# Minibinder design against a Micrococcales PadR domain protein

Target, the transcription regulator PadR N-terminal domain-containing protein from Micrococcales: MTSIVLGMQDYEFHGALLKDWEAVYRQGLLTFWTFTVIRERGGDVSQIRQWIAESTEGTYNPAEQTLYRQLRRHLDVGLVELRKVPGAGGPPKNEFQLTDSGSALLTQFAQRNIRLFDQPSVRHLLEEGSA

Starting minibinder, 87 residues: MSEEKKEKLRKLVEIVKEMVRNGESEDEIMEYGEEYAENTVGIKVYNDAMDVMLDEVEEQFDEEDEEGQRLYAFFFYLGKRLAELAQ

Predicted complex (target, then binder):
């Protein structure tokens, strides 16, 4: 009886711990995914949101105003820039594009942090979940 | 866009704050904001108008402030509606 009750409390506590862990992880990686999806082409905020969601299987799907606010911050410090492109039947639209500085920062972040996931012990964890 | 028009757009931020505090509905506030922005700058300058209002919200509120977050979302979506009307 006591073990079962403690096991259920641990289950709920561990679930809360995982959610907190994932929240910090996702907050830290939003810029990485944003820069990754605009590395090869620019887009407006709606397109970038869609590309992030597609690339992450829906795990990152920020509100457009949240993404727009971050894109403006990147614009202010020179990591992204605006480029006018022909509109589809309307006036020219502004696309957010990665600058050379933004591309260099993305590469540096990936080399220092993302590369660490490409090792046997990490890949082994992923294989344990697949059949 | 003239500085006079920018100041009128910044004033809209104060008007919307008061309408929210008075308990007016989101639909009423959005309709008011659309008419105000259209009369101030016309529909063709909606991107610049949106950014002026968003800058004002960021000037008044830290990013973590809940009222500021609500106002930022409101003016972002007001800008999107104005852009839709321009098409």
């Amino acid at each position: 009886m006591t073990s079962i009750v403690l096991g259920m409390q641990d289950y709920e506590f561990h679930g809360a711990l995982l959610k907190d862990w994932e929240a910090v992880y996702r907050q830290g990686l939003l810029t990485f995914w944003t820069f990754t999806v605009i590395r090869e082409r620019g887009g407006d905020v709606s397109q970038i949101r869609q590309w992030i969601a597609e690339s992450t299987e829906g795990t990152y799907n920020p509100a457009e105003q949240t993404l727009y606010r971050q894109l403006r911050r990147h614009l202010d410090v020179g990591l992204v820039e605006l480029r006018k492109v022909p509109g589809a039947g309307g006036p020219p639209k502004n696309e957010f594009q990665l600058t050379d500085s933004g591309s260099a920062l993305l590469t540096q972040f990936a080399q220092r942090n993302i590369r660490l996931f490409d090792q046997p012990s990490v890949r082994h964890l992923l294989e344990e979940g697949s059949a | 866009m003239s500085e006079e028009k920018k100041e009128k757009l910044r004033k809209l931020v104060e008007i919307v704050k008061e309408m929210v505090r008075n308990g007016e509905s989101e639909d009423e506030i959005m309709e008011y904001g659309e008419e105000y922005a259209e009369n101030t700058v016309g529909i063709k300058v909606y991107n610049d108008a949106m950014d002026v209002m968003l800058d004002e919200v960021e000037e008044q509120f830290d990013e973590e402030d809940e009222e500021g977050q609500r106002l930022y979302a409101f003016f972002f979506y007001l800008g999107k509606r104005l852009a839709e009307l321009a098409q």

The site is a helical surface of the target made up of V45, S46, E64, Q65, Y68, R69, Q70, R72 and R73. The binder meets it with helix 3, helix 4 and the loop between them. All structures and binding outcomes here come from computational prediction, and none has been measured.

Each round makes one or more replacements in the parent sequence, meaning the best design so far, and is compared with that parent. Replacements are always in the binder.

Round 1. L54->I changes a helix 3 leucine that packs against the target's Y68. Predicted binding is much weaker, and the starting design remains the parent sequence. The variant has no reliable bound pose. Isoleucine is as large and hydrophobic as leucine but branches next to the backbone, so the likely problem is shape, either against the ring or within the helix.

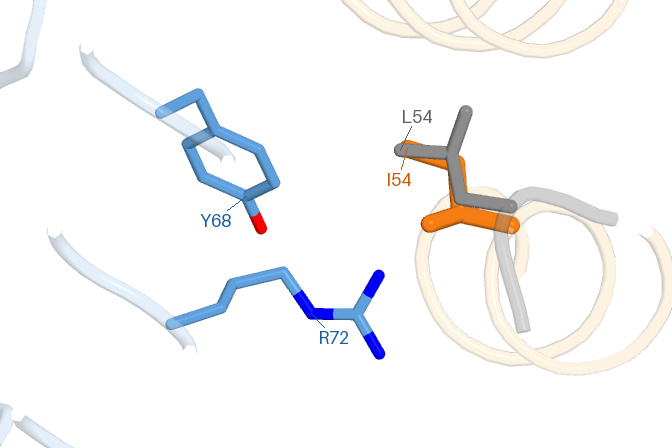
L54->I beside target Y68 and R72, with the old side chain in gray, the new one in orange and target residues in blue. Here and below, any dashes link polar atoms that lie close in one sampled model; the text counts only contacts that most of the models share.

Round 2. K80->E reverses the charge of a helix 4 lysine that forms a salt bridge with target E64. This is expected to reduce affinity sharply and is not kept. No convincing complex is predicted. Facing E64 with another carboxylate probably turns an attraction into a repulsion.

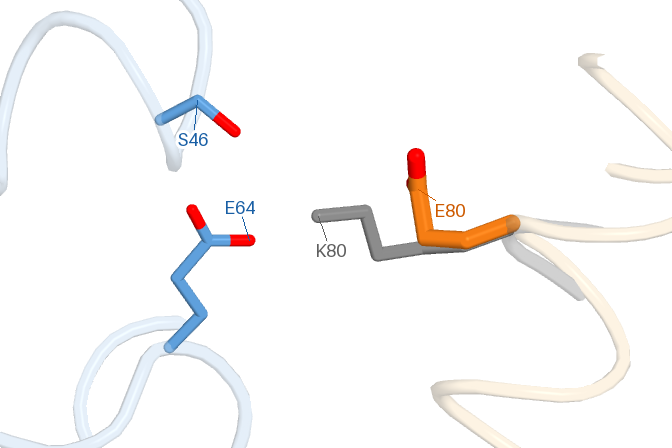
K80->E near target S46 and E64, with the variant overlaid on the parent's pose.

Round 3. F61->Y adds a hydroxyl to a loop residue that only grazes target R69. Predicted binding is improved, and Y61 enters the parent sequence. The tyrosine has no lasting contact with the target, but binder D51 now packs against target R72 and forms a salt bridge with it. The benefit may be indirect, through a small adjustment in how the loop and helix 3 sit.

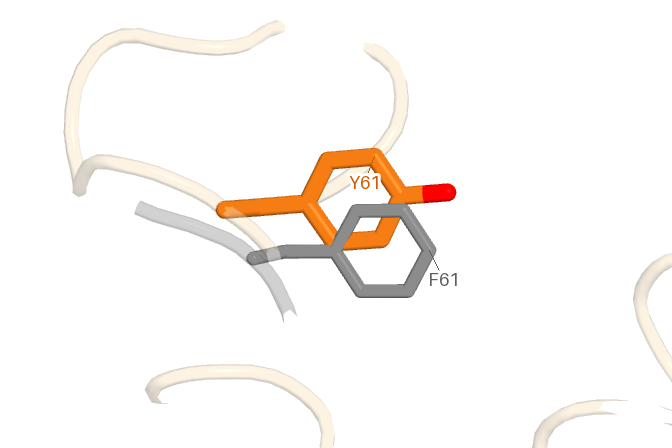
F61->Y, with no target residue near enough to show.

Round 4. T40->N alters a helix 2 residue that has no stable contact with the target. Predicted binding is stronger, so this replacement is carried forward. N40 also stays off the interface, while binder E58 switches its salt bridge from target R69 to R72. These contacts do not clearly explain the gain.

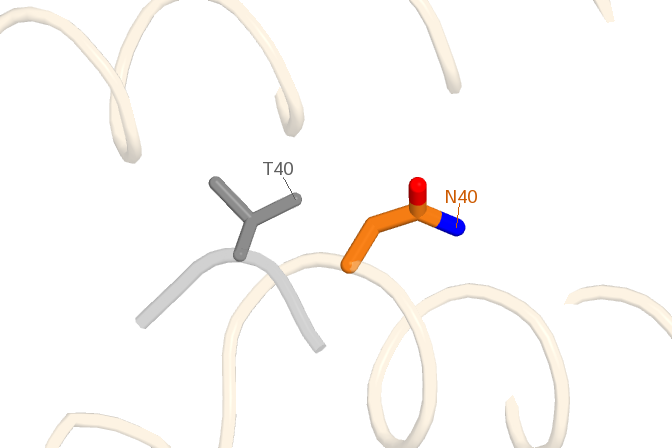
T40->N, with no target residue close enough to appear.

Round 5. Y72->W enlarges a helix 4 aromatic that lies against target Q65 and R69. Predicted binding is greatly reduced, and the parent keeps Y72. The tryptophan touches the same residues, but binder A73 loses its contact with target Q65. Binder N47 meanwhile hydrogen-bonds to the backbone of target P91 and P92 and packs against K93. The larger ring may tilt the binder, and the added contacts evidently do not compensate.

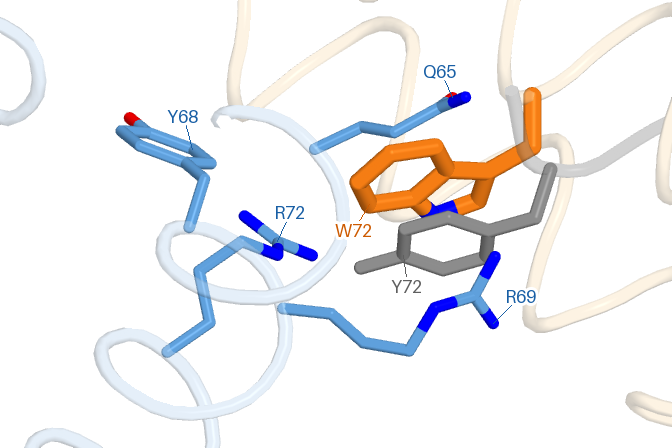
Y72->W among target Q65, Y68, R69 and R72.

Round 6. Y72->S and F76->S exchange two helix 4 aromatics for serines. In the parent, Y72 rests on target Q65 and R69, and F76 on target E64, Q65 and Y68. The pair is expected to reduce affinity severely and is dropped. The predicted placement becomes unreliable, probably because serines cannot cover the surface that the rings did. The share of each replacement is unknown.

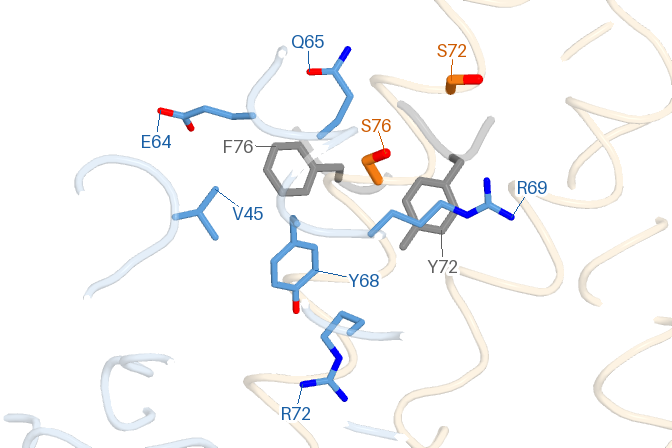
Y72->S and F76->S with target V45, E64, Q65, Y68, R69 and R72.

Round 7. E63->I is combined with Y72->L. E63, in the loop, packs against target R69 and forms a salt bridge with target R73, while Y72 covers target Q65 and R69. Predicted binding is far weaker, and neither is kept. The variant finds no dependable pose. It lacks both a charge partner for the arginines and a flat ring for packing, and either loss could be responsible.

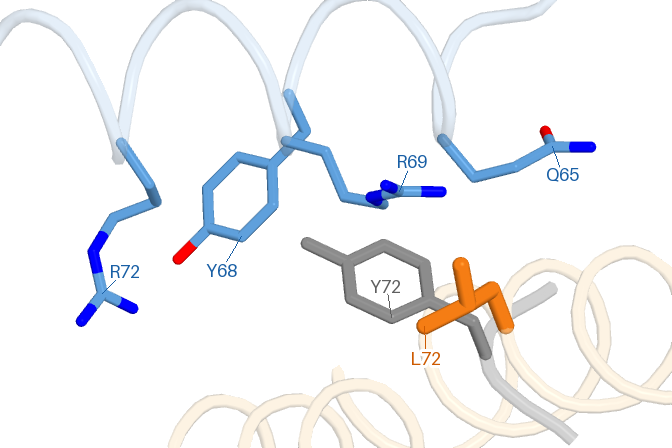
Y72->L beside target Q65, Y68, R69 and R72.

Round 8. Q69->N and Y77->H both fall in helix 4. Binder Q69 has no persistent target contact, and Y77 by now only brushes target E64 and Q65. Predicted binding is essentially unchanged, so the parent sequence stands. N69 hydrogen-bonds to target R69, H77 lightly touches Q65, and binder E58 regains its salt bridge with target R69. New polar contacts on an exposed surface may bring little because they replace interactions with water.

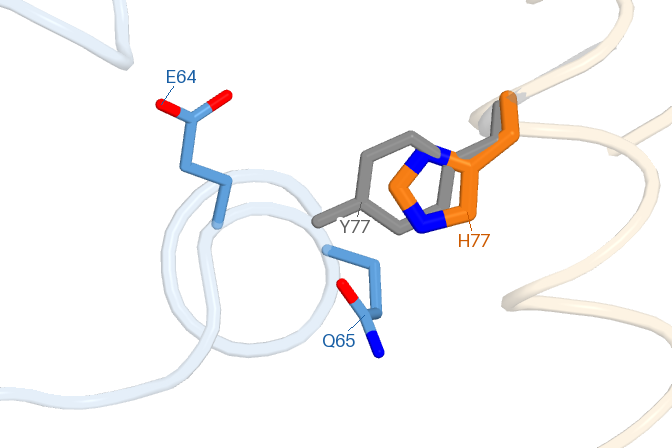
Y77->H next to target E64 and Q65.

Round 9. D51->Y comes with Y72->R. D51, in helix 3, hydrogen-bonds to target Y68 and pairs with target R72, and binder Y72 packs against target Q65 and R69. Predicted binding is strongly reduced, and both are discarded. No trustworthy pose emerges. Removing an acid and adding a base plausibly suits this arginine-rich site poorly, although the two effects are not separated here.

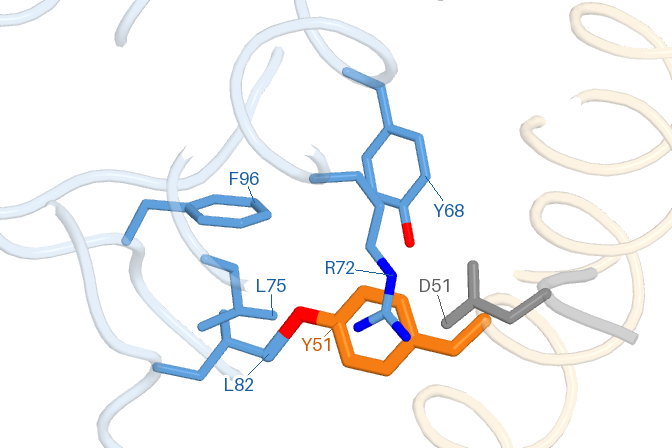
D51->Y with target Y68, R72, L75, L82 and F96.

Round 10. L54->Y puts a ring in place of the leucine on target Y68, and Y72->F removes the hydroxyl from the tyrosine on target Q65 and R69. Together they are expected to reduce affinity substantially, and the parent is retained. The binder's position is left uncertain. Crowding at 54 would fit the sensitivity seen in round 1, but this pair cannot show whether phenylalanine alone is acceptable at 72.

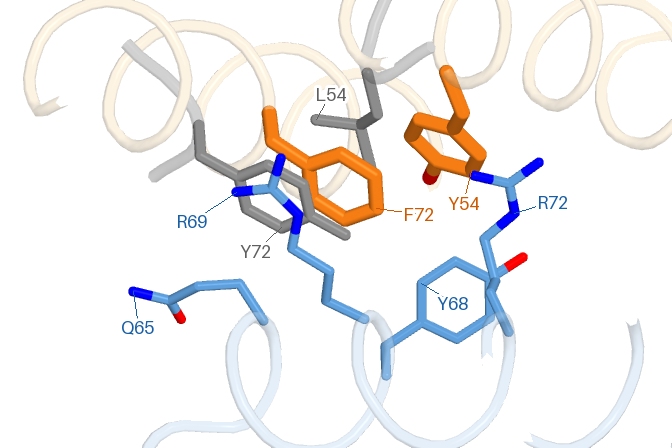
L54->Y and Y72->F near target Q65, Y68, R69 and R72.

Round 11. Y77->Q removes the helix 4 ring that skims target E64 and Q65. Predicted binding is about the same, and the parent keeps Y77. Q77 makes no consistent contact with the target. Together with round 8, this suggests that position 77 is peripheral and contributes little.

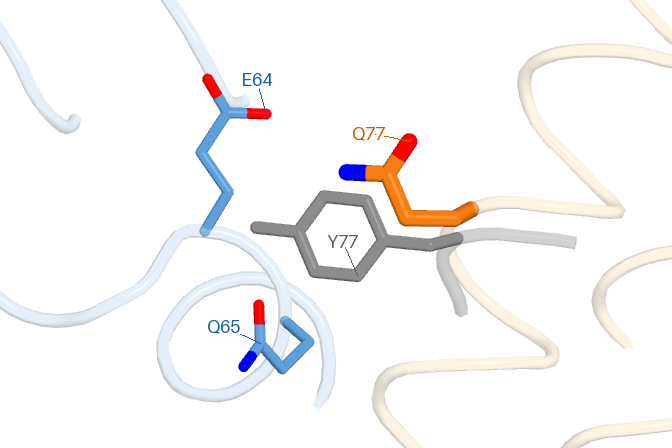
Y77->Q beside target E64 and Q65.

Round 12. E58->P changes a helix 3 glutamate that forms a salt bridge with target R72. Predicted binding is much weaker, so E58 stays. The complex is no longer predicted with confidence. Proline removes the charge and cannot donate a backbone hydrogen bond, so the loss may reflect a distorted helix as well as the missing salt bridge.

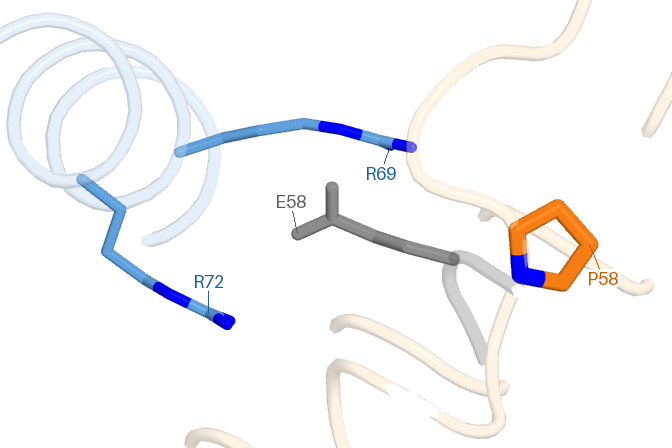
E58->P near target R69 and R72, with the variant superimposed on the parent's pose.

Round 13. F74->I and F76->Y are made together in helix 4. F74 has no regular contact with the target, whereas F76 packs against target E64, Q65 and Y68. The pair is expected to enhance affinity, and both join the parent sequence. Y76 preserves that packing and adds a hydrogen bond to E64, while I74 remains off the interface. A hydroxyl reaching a carboxylate is an appealing explanation, but neither replacement is tested alone, and I74 could contribute through the binder's own packing.

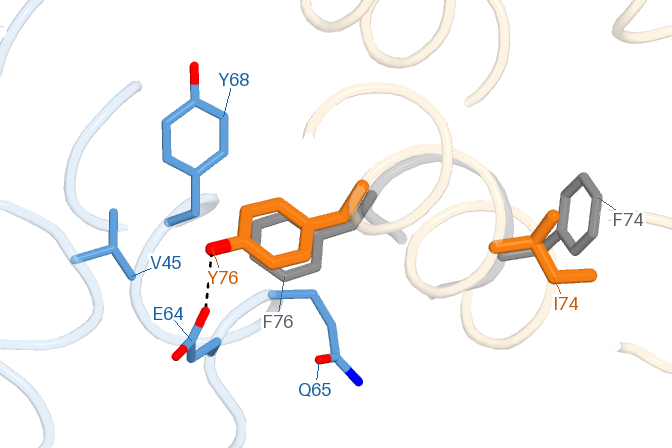
F74->I and F76->Y with target V45, E64, Q65 and Y68.

Round 14. L54->Q makes the residue on target Y68 polar, and A73->L enlarges a helix 4 alanine that sits against target Q65. Predicted binding is heavily reduced, and the pair is set aside. There is no well-defined pose. Poorer hydrophobic packing on Y68, crowding at Q65, or both could account for this.

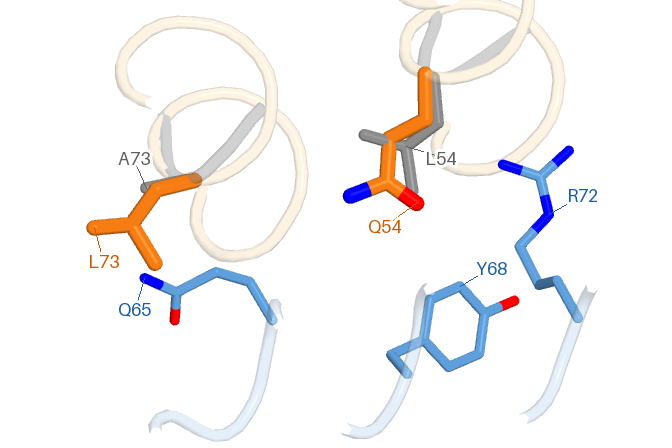
L54->Q and A73->L, overlaid on the parent's pose, with target Q65, Y68 and R72.

Round 15. Y72->R, this time alone, replaces the ring lying on target Q65 and R69. Predicted binding is far weaker, and the tyrosine is retained. The new arginine only grazes Q65, and the surrounding contacts rearrange. Binder D55 and E58 lose their salt bridges with target R72, and binder E63 stops packing against target R69. That arginine instead pairs with binder D51 and D55 and touches L54. Taken with round 5, this suggests that the size and shape of tyrosine help hold the binder in register.

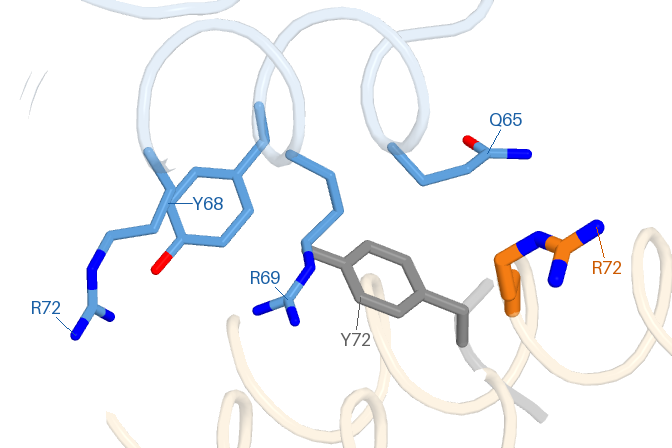
Y72->R among target Q65, Y68, R69 and R72.

Round 16. L54->V shortens the leucine that packs against target Y68. Predicted binding is weaker, and the parent is unchanged. V54 touches target R72 instead of Y68, and binder E58 gains a salt bridge with target R69. Valine and isoleucine both branch next to the backbone, and neither appears to reproduce leucine's fit on the ring. The contacts do not explain why valine's loss is the milder one.

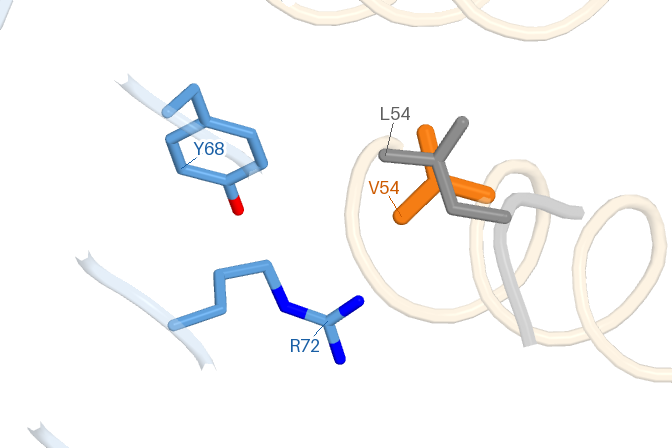
L54->V beside target Y68 and R72.

Round 17. M50->A trims another helix 3 residue that rests on target Y68. The replacement is expected to reduce affinity and is not adopted. A50 has no sustained contact with the target. A methyl group is presumably too short to cover the part of the ring that methionine reaches.

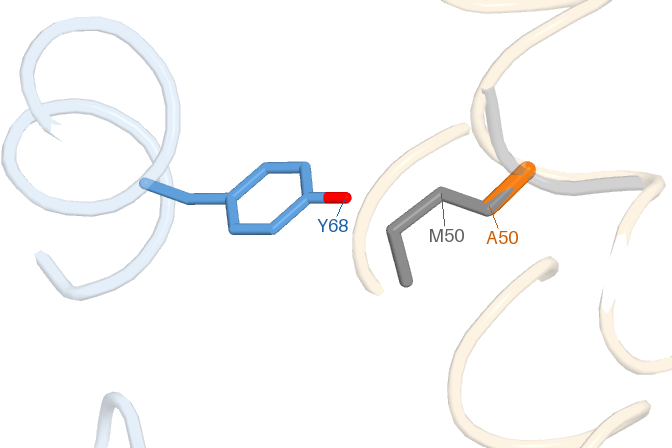
M50->A next to target Y68.

Round 18. E63->Y is paired with A73->M. In the current parent, E63 packs against target R69, hydrogen-bonds to Q70 and forms a salt bridge with R73, while binder A73 touches target Q65. Predicted binding is sharply reduced, and neither is carried forward. The variant cannot be placed reliably. Losing the loop's charge partner for target R73 and adding bulk against Q65 are both plausible causes.

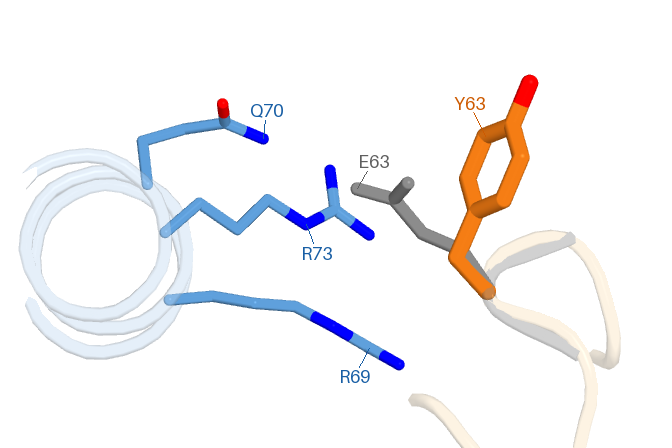
E63->Y near target R69, Q70 and R73, with the variant laid over the parent's pose.

Round 19. E63->D shortens the loop acid that contacts target R69, Q70 and R73. Predicted binding is effectively unchanged, so the parent keeps E63. D63 forms salt bridges with target R69 and R73 but loses the hydrogen bond to Q70, and binder E58 also pairs with R73. The flexible arginines seem able to accommodate either acid, suggesting that charge matters more than length here.

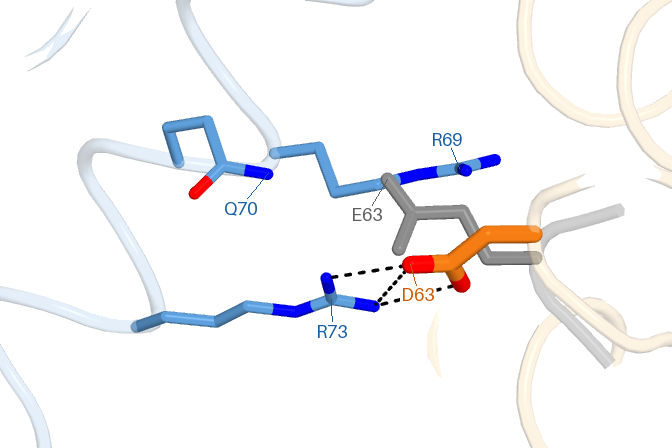
E63->D with target R69, Q70 and R73.

The best design overall is the round 13 variant, which carries T40->N, F61->Y, F74->I and F76->Y. Its predicted binding is much stronger than that of the starting design, and its interface is modelled with confidence.

Final sequence: MSEEKKEKLRKLVEIVKEMVRNGESEDEIMEYGEEYAENNVGIKVYNDAMDVMLDEVEEQYDEEDEEGQRLYAIFYYLGKRLAELAQ

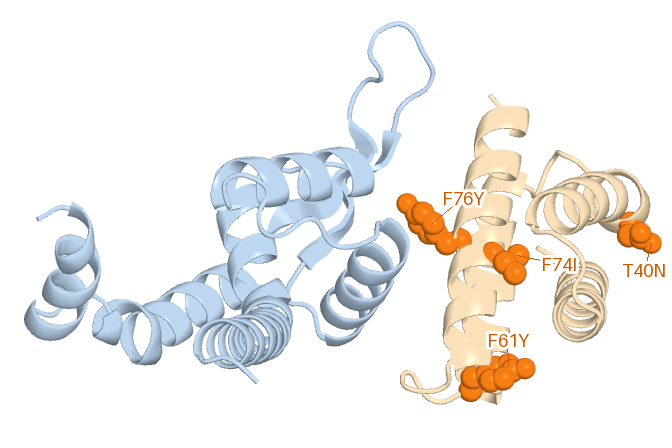
The final complex, with the target in pale blue, the binder in pale orange and side chains that differ from the start as orange spheres.

Against this target, the predictions favor close packing around the target's Y68 and Q65. Binder position 50 needs a long hydrophobic side chain such as methionine, and 54 does best with leucine. Tyrosine is preferred at 72, lying across target Q65 and R69. The best design also has a tyrosine at 76, which packs against the target and hydrogen-bonds to its E64. A small residue at 73 looks safest, although larger ones appear only in paired replacements.

The predictions also favor matched charges around that packing. Binder D51, D55 and E58 face target R72, with D51 also hydrogen-bonding to target Y68. Either acid at 63 serves target R69 and R73, and binder K80 pairs with target E64. Position 77 is tolerant, and positions without direct contact, such as 40 and 61, can still improve predicted binding. The changes to avoid are isoleucine or valine at 54, alanine at 50, tryptophan or arginine at 72, an acid at 80 and proline at 58.